# A minibinder against a lipoprotein with a Yx(FWY)xxD motif

The target was a lipoprotein with a Yx(FWY)xxD motif, from Pseudomonadota.

Target sequence: MPRRMLVALMCLAPALALAQQPPTKITDGYLVDPTGMALYTFDLDGNTKSQCNADCARAWPPLTAEANAKPWADYAPFARADGSYQWAYKGKPLYRYARDQSAADRTGDGAGNQWRLARP

Starting binder: QQQSNRNLTPAEEEEVRQLRLQIAQLRESARVGKAAYLRERAQLQRIVAEAGGGAAEEAKEDLIILNFDFKMDEQGVRQQEQERYDQIDEIQA

This is the structural model for those sequences.
């Protein structure tokens, strides 16, 4: 299929703008969301498969990806059971913690002996 | 043939004593945490019962989060207690 057939004429590259923005930042050796809130991984999760649904996801909100999000470096979006999308880092789904109240908070680390700060 | 509890060395006796102390500390920490949880739960339940509209709905959501967090913390404490019991059993075997 000739990729040049319509692409040059449609040289509206909104996907390039979306593809360049990382879904996280690194602060003090751990991942944070774009607003600076700490991110976590769940030990029971599988590769791009979340075991944290329903009430778990209320306490640990998934790091939401847009439905049309594309992989970026070590990040990939995946579909959750409820049809929404979540970012994974190196295959590990990423979450916020609902009880963290500020960017300096990391109160979810070690919770239930199953939740860890996400590290690069 | 030192498989009986009666044959523990002084060092093994001290290790078992420290493990039992850690179990007691875990139980006390859990008791204090449960008391704090019950107080926060009661405050949120009162808001749900007495407030209307948005405040009541926010308190209901906070209750879901609080209850989930407490359940997870209880599971973690039980796991840590079991680990210490297993270590005691291994020393005494």
């Amino acid at each position: 299929m000739p990729r040049r057939m319509l692409v040059a004429l449609m040289c509206l590259a909104p996907a390039l703008a979306l593809a360049q923005q990382p879904p996280t930042k690194i602060t003090d050796g751990y991942l944070v969301d774009p607003t600076g809130m700490a991110l976590y991984t769940f030990d029971l999760d599988g590769n791009t498969k979340s075991q944290c649904n329903a009430d778990c996801a209320r306490a640990w909100p998934p790091l939401t990806a847009e439905a049309n999000a594309k992989p970026w470096a070590d990040y990939a979006p995946f579909a959750r059971a409820d049809g929404s999308y979540q970012w994974a880092y190196k295959g590990k789904p990423l979450y916020r913690y609902a009880r963290d109240q500020s960017a300096a908070d990391r109160t979810g680390d070690g919770a239930g002996n199953q939740w860890r700060l996400a590290r690069p | 043939q030192q498989q009986s509890n009666r044959n523990l060395t002084p060092a093994e006796e001290e290790e078992v004593r420290q493990l039992r102390l850690q179990i007691a500390q875990l139980r006390e920490s859990a008791r204090v945490g449960k008391a704090a949880y019950l107080r926060e739960r009661a405050q949120l339940q009162r808001i749900v019962a007495e407030a209307g509209g948005g405040a009541a709905e926010e308190a209901k959501e906070d209750l879901i989060i609080l209850n989930f967090d407490f359940k997870m913390d209880e599971q973690g404490v039980r796991q840590q207690e079991q680990e210490r019991y297993d270590q005691i059993d291994e020393i005494q075997a």

All structures and outcomes here were computed, not measured.

## Around target W115, G112 and R58

The first step made two swaps in the binder's second helix, E57A and M72Q. Neither old residue had assignable contacts, because the starting design could not be placed reliably. The pair came out far ahead in the prediction and was kept. Binder Q72 lay against target G112 and W115 and hydrogen-bonded to W115, while binder A57 made no lasting contact. Glutamine offers roughly methionine's reach with a polar tip, which probably helped locate the helix, though the swaps were not tested separately.

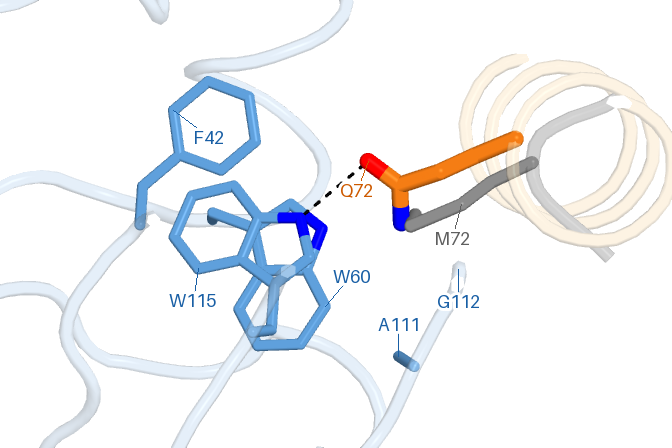
M72Q near target W60, G112 and W115, with the old side chain gray, the new one orange and target residues blue. In every panel, a dashed line is a polar contact in that particular model; a bond that most other predictions lack is treated as absent in the text.

Next came E58Q and I64V. Binder E58 had no consistent partner, while I64 rested on target D55 and R58. The pair was predicted to be neutral and, like all swaps that brought no gain, was dropped. Binder Q58 remained unengaged and V64 kept both contacts, suggesting that isoleucine's extra carbon added little.

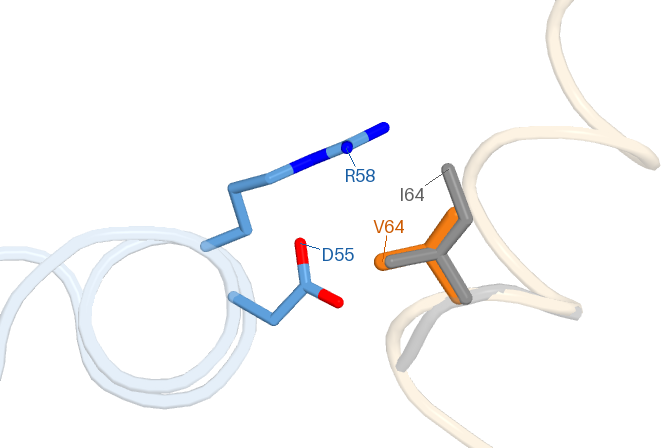
I64V beside target D55 and R58.

Step three combined I65M and D73L. The isoleucine had touched target R58, A59 and R99, and the aspartate had hydrogen-bonded to the backbone of target G112. The calculation strongly disfavored the variant, which had no dependable placement. Leucine's side chain cannot make that bond, and flexible methionine may have fitted less snugly.

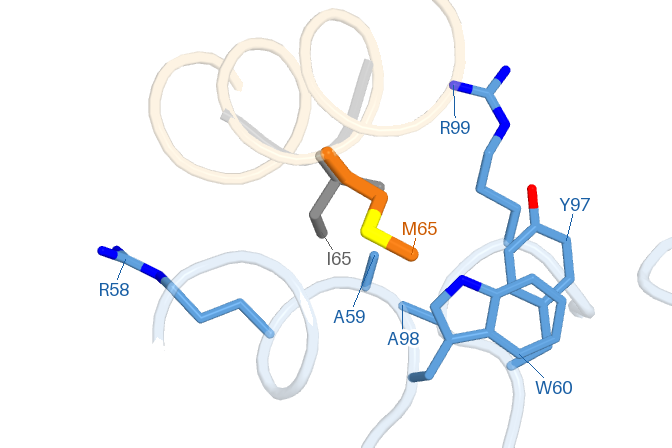
I65M overlaid on the earlier pose, near target R58, A59 and R99.

E40Y and D73F replaced a first-helix glutamate, salt-bridged to target R99, and the same aspartate at target G112. The result was a large predicted loss, with the binding mode unresolved. Both acids had become bulky, uncharged rings, so losing either polar link could have been responsible.

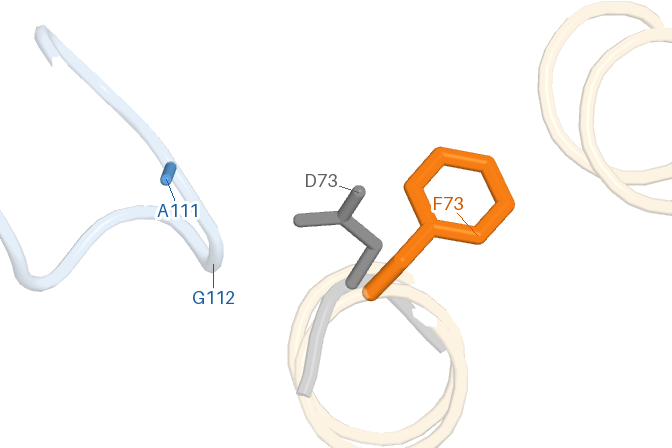
D73F superimposed on the earlier pose, beside target A111 and G112.

S4T and I91V lay near the binder's ends, in a loop and the second helix respectively, where neither residue engaged the target. They were predicted to be tolerated, without gain. The new side chains found no partners either. Binder F68 lost its contact with target W60, apparently at little cost.

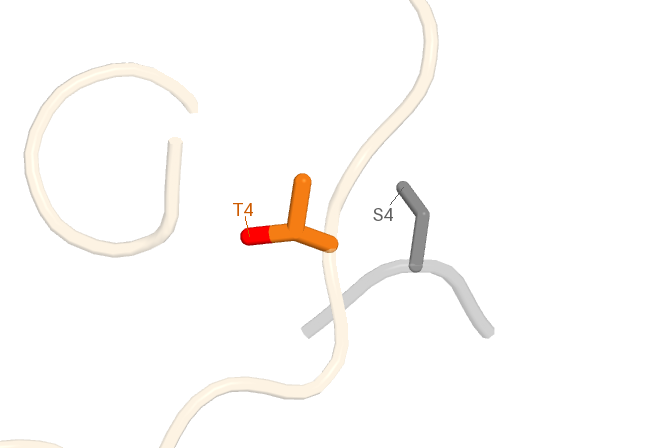
S4T with the old binder laid onto the new pose and no target residue close enough to draw.

## Target R58, R99 and N113

Step six introduced E61W and L66F on the second helix. Binder E61 had formed a salt bridge with target R58, whereas L66 only grazed target R99. This design came out far behind in the prediction, and its position on the target became uncertain. The lost charge pair was a plausible cause, as was crowding by two larger side chains.

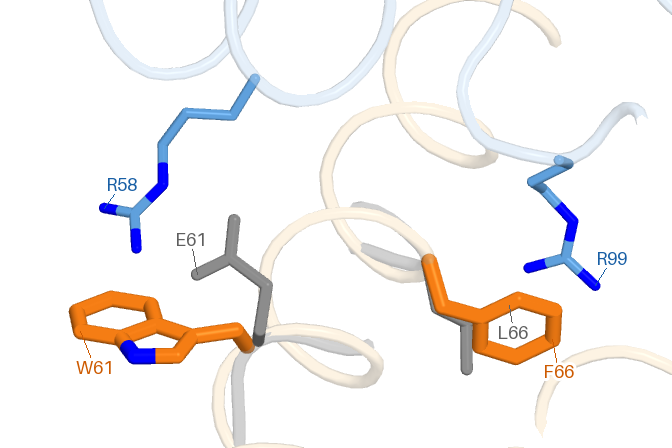
E61W and L66F overlaid on the earlier pose, with target R58 and R99.

L66Y then changed that lightly touching leucine, alongside Q72L at the glutamine bonded to target W115. Together they were predicted to be highly damaging. Binder Y66 leaned on target R99, and L72 on target A111, G112 and W115, but the hydrogen bond was gone. Binder D73 also lost its bond to target G112, and binder Q80 its contact with target N113. The new packing seemingly could not replace those interactions.

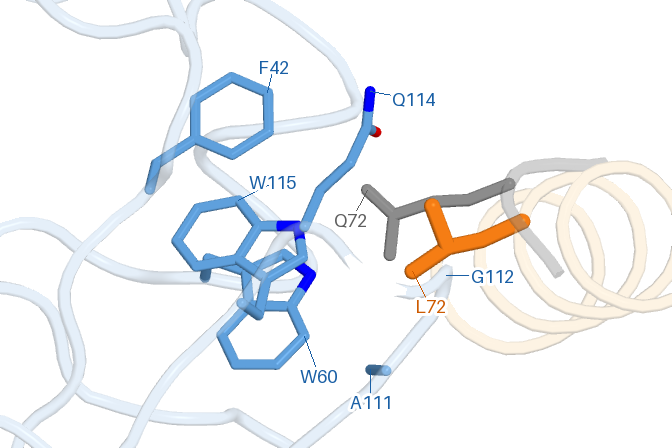
Q72L among target W60, A111, G112 and W115.

E40W and Q80N altered the binder's salt bridge to target R99 and its second-helix contact with target N113. A large predicted loss followed. Neither replacement held a steady contact: tryptophan lacks the charge, and asparagine, one carbon shorter than glutamine, perhaps lacked the reach.

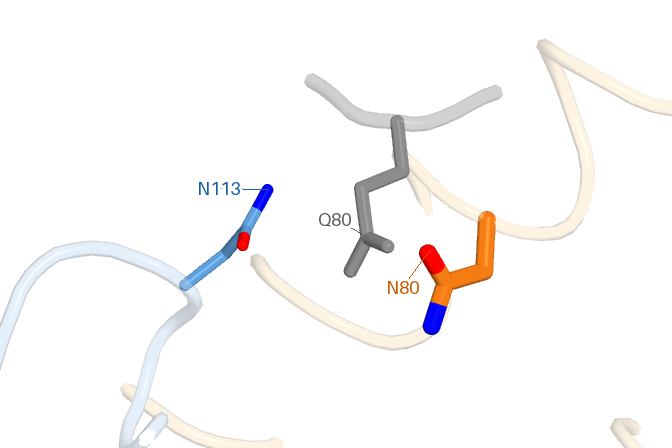
Q80N near target N113.

## The target surface from D55 to W60, and Y97

Step nine made F68H and D69S, midway along the second helix. The phenylalanine had covered target D55, C56, A59 and W60, while the aspartate touched and hydrogen-bonded to target Y97. The swaps were predicted to be strongly deleterious, and no trustworthy arrangement emerged. Histidine's smaller, more polar ring may have suited that patch poorly, although serine's share could not be separated.

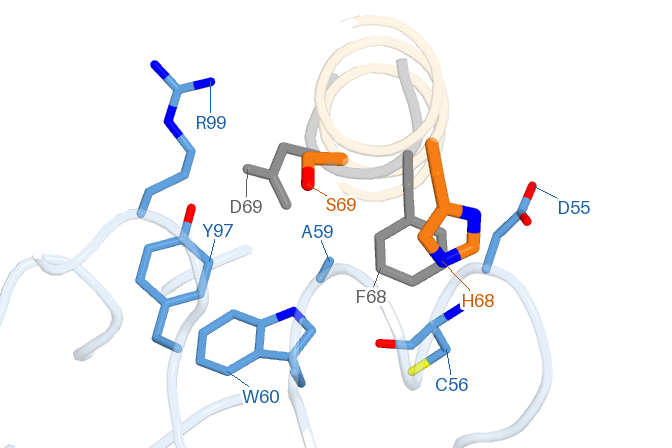
F68H and D69S on the earlier pose, with target C56, A59, W60 and Y97.

L66D and F68D put acids in place of the leucine skimming target R99 and that same phenylalanine. The variant came out behind in the prediction. It adopted a different pose, with neither aspartate holding on to the target, presumably because charged groups substitute poorly for nonpolar packing. The contacts did not explain why this loss was milder than the preceding one.

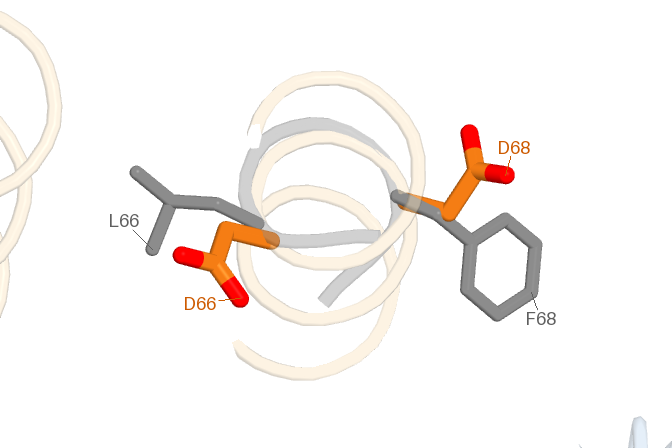
F68D and L66D with the old binder laid onto the new pose and no target residue within drawing range.

F68S came with Q80M, changing the ring over target C56 and A59 and the glutamine at target N113. The calculation heavily disfavored this combination and gave no clear docking. Serine would leave most of the ring's space empty, and losing the glutamine's amide may have added to the cost.

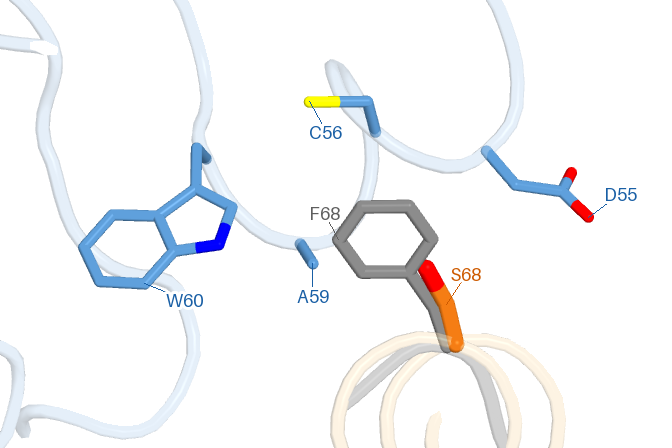
F68S superimposed on the earlier pose, with target D55, C56, A59 and W60.

I65W and F68N exchanged two binder residues a helical turn apart, both touching target A59. The predicted loss was large, leaving no reliable contacts to inspect. Tryptophan may have been too bulky between target R58 and R99, and asparagine too small and polar to stand in for phenylalanine.

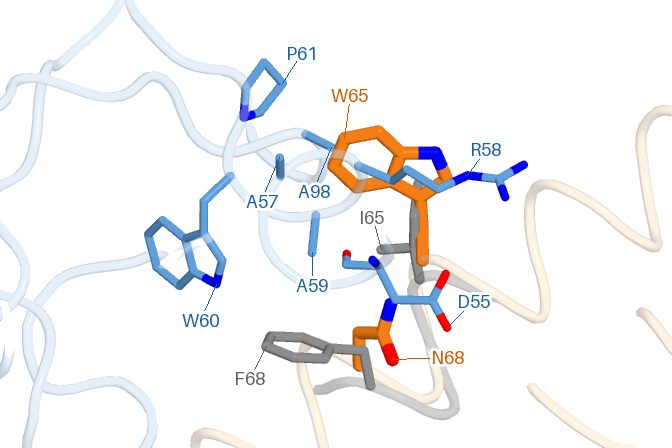
F68N and I65W overlaid on the earlier pose, near target R58, A59 and W60.

Step thirteen paired R27E, at a first-helix position without a steady partner, with D69V, at the aspartate bonded to target Y97. The pair was predicted to be beneficial and became part of the best design so far. Binder V69 nestled against target Y97 and R99, while binder E27 stayed unengaged. Target W60 gained a hydrogen bond from binder Q72 and lost its contact with F68. A compact nonpolar group may be easier to bury here than a carboxylate, though a longer-range charge effect from R27E remained possible.

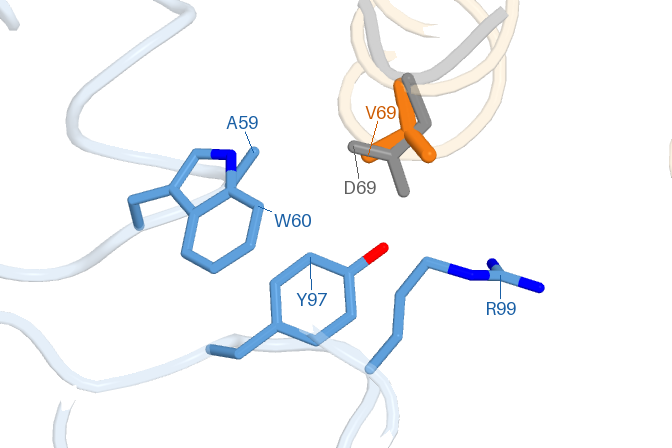
D69V among target A59, W60, Y97 and R99.

## Between target R58 and R99

On that new background came I65M and Q80L. Binder I65 now touched target R58, A59, A98 and R99, and Q80 still met target N113. The variant fell far behind in the prediction and could not be positioned with confidence. Methionine at binder position 65 had now featured in two large losses, hinting that isoleucine's branched shape mattered, but each time another interface residue had changed too.

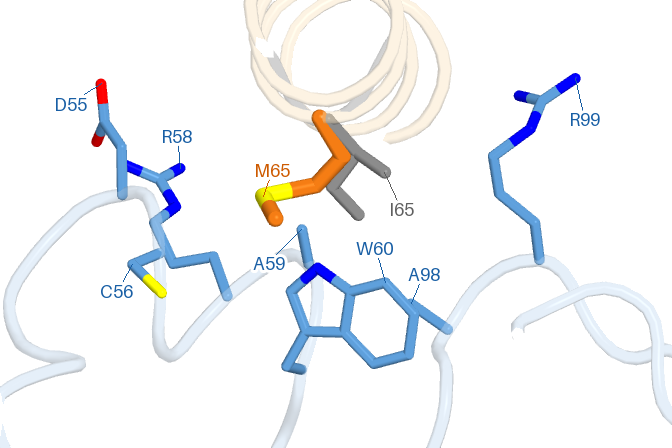
I65M on the earlier pose, with target R58, A59, A98 and R99.

I65E and V69F replaced that isoleucine and the valine against target Y97 and R99. They were predicted to be severely damaging, with no settled binding mode. Despite the nearby arginines, glutamate may have been costly to bury, and phenylalanine may have overfilled the valine's space.

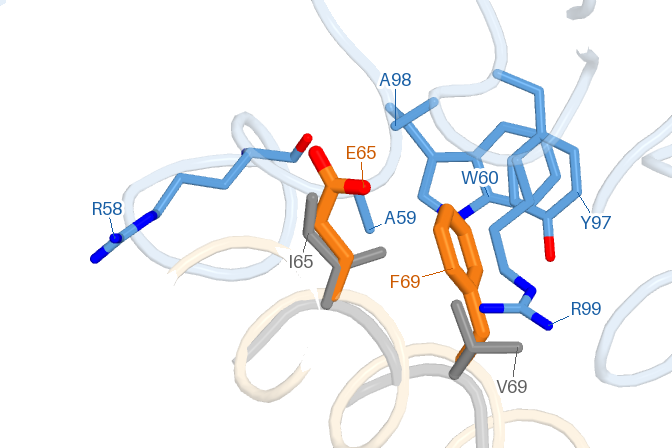
I65E and V69F overlaid on the earlier pose, near target R58, A59, Y97 and R99.

V69E revisited the valine at target Y97 and R99, accompanied by Q92L at the binder's unengaged C-terminal end. The calculation disfavored the pair. Binder E69 hydrogen-bonded to target Y97 and made both packing contact and a salt bridge with R99, while binder L92 found no partner. However, binder I65 lost touch with target A98 and R99, so the added polar bonds probably came at the expense of neighboring packing.

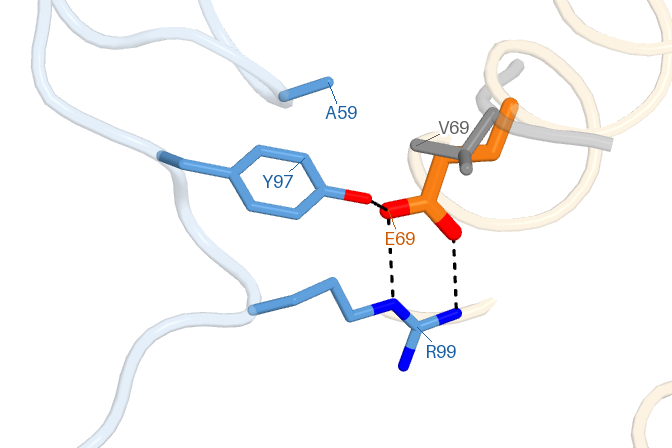
V69E beside target A59, Y97 and R99.

Step seventeen combined R39A, at a first-helix residue without a lasting contact, with I64V over target D55 and R58. The prediction put it about level with the best design so far, which stayed unchanged. Binder A39 remained free and V64 again preserved both contacts, consistent with some latitude in size there.

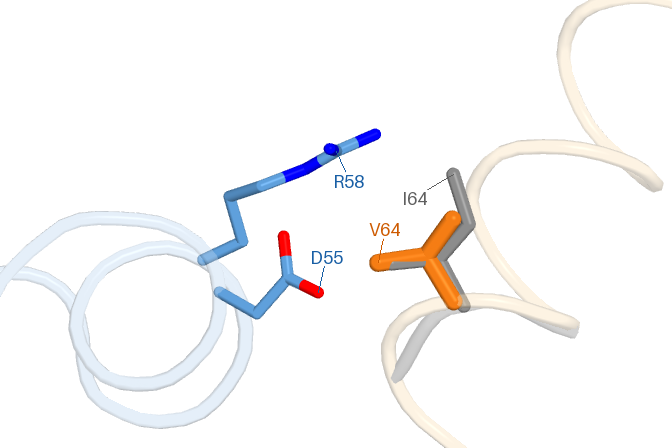
I64V next to target D55 and R58.

## The interface as a whole

The best design overall came from step thirteen and carried R27E, E57A, D69V and M72Q. It came out far ahead of the start in the prediction, with a confidently modelled interface.

Final binder: QQQSNRNLTPAEEEEVRQLRLQIAQLEESARVGKAAYLRERAQLQRIVAEAGGGAAAEAKEDLIILNFVFKQDEQGVRQQEQERYDQIDEIQA

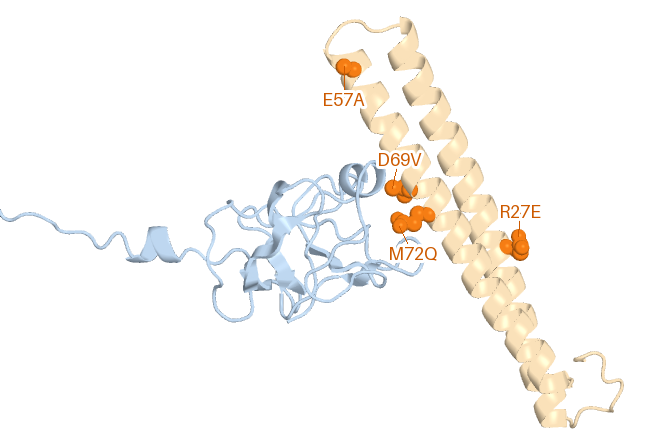
The whole final complex, with the target pale blue, the binder pale orange and side chains that differ from the start as orange spheres.

The predictions favored a binder helix with a nonpolar center: I65 against target R58, A59, A98 and R99, F68 over target D55, C56 and A59, and a compact V69 against target Y97 and R99. At binder position 64, isoleucine and valine served about equally.

Around that center, they favored polar side chains: Q72 hydrogen-bonding to target W60 and W115, D73 bonding to the backbone of target G112, Q80 reaching target N113, and the acids E40 and E61 pairing with target R99 and R58, respectively.

Because swaps came in pairs, these individual preferences remain inferences. The predictions argued against replacing the binder's interface acids at 40, 61 and 73 with large hydrophobic groups, removing the amide at 72, making 68 small or polar, reshaping 65 or 80, or putting charge or bulk at 69.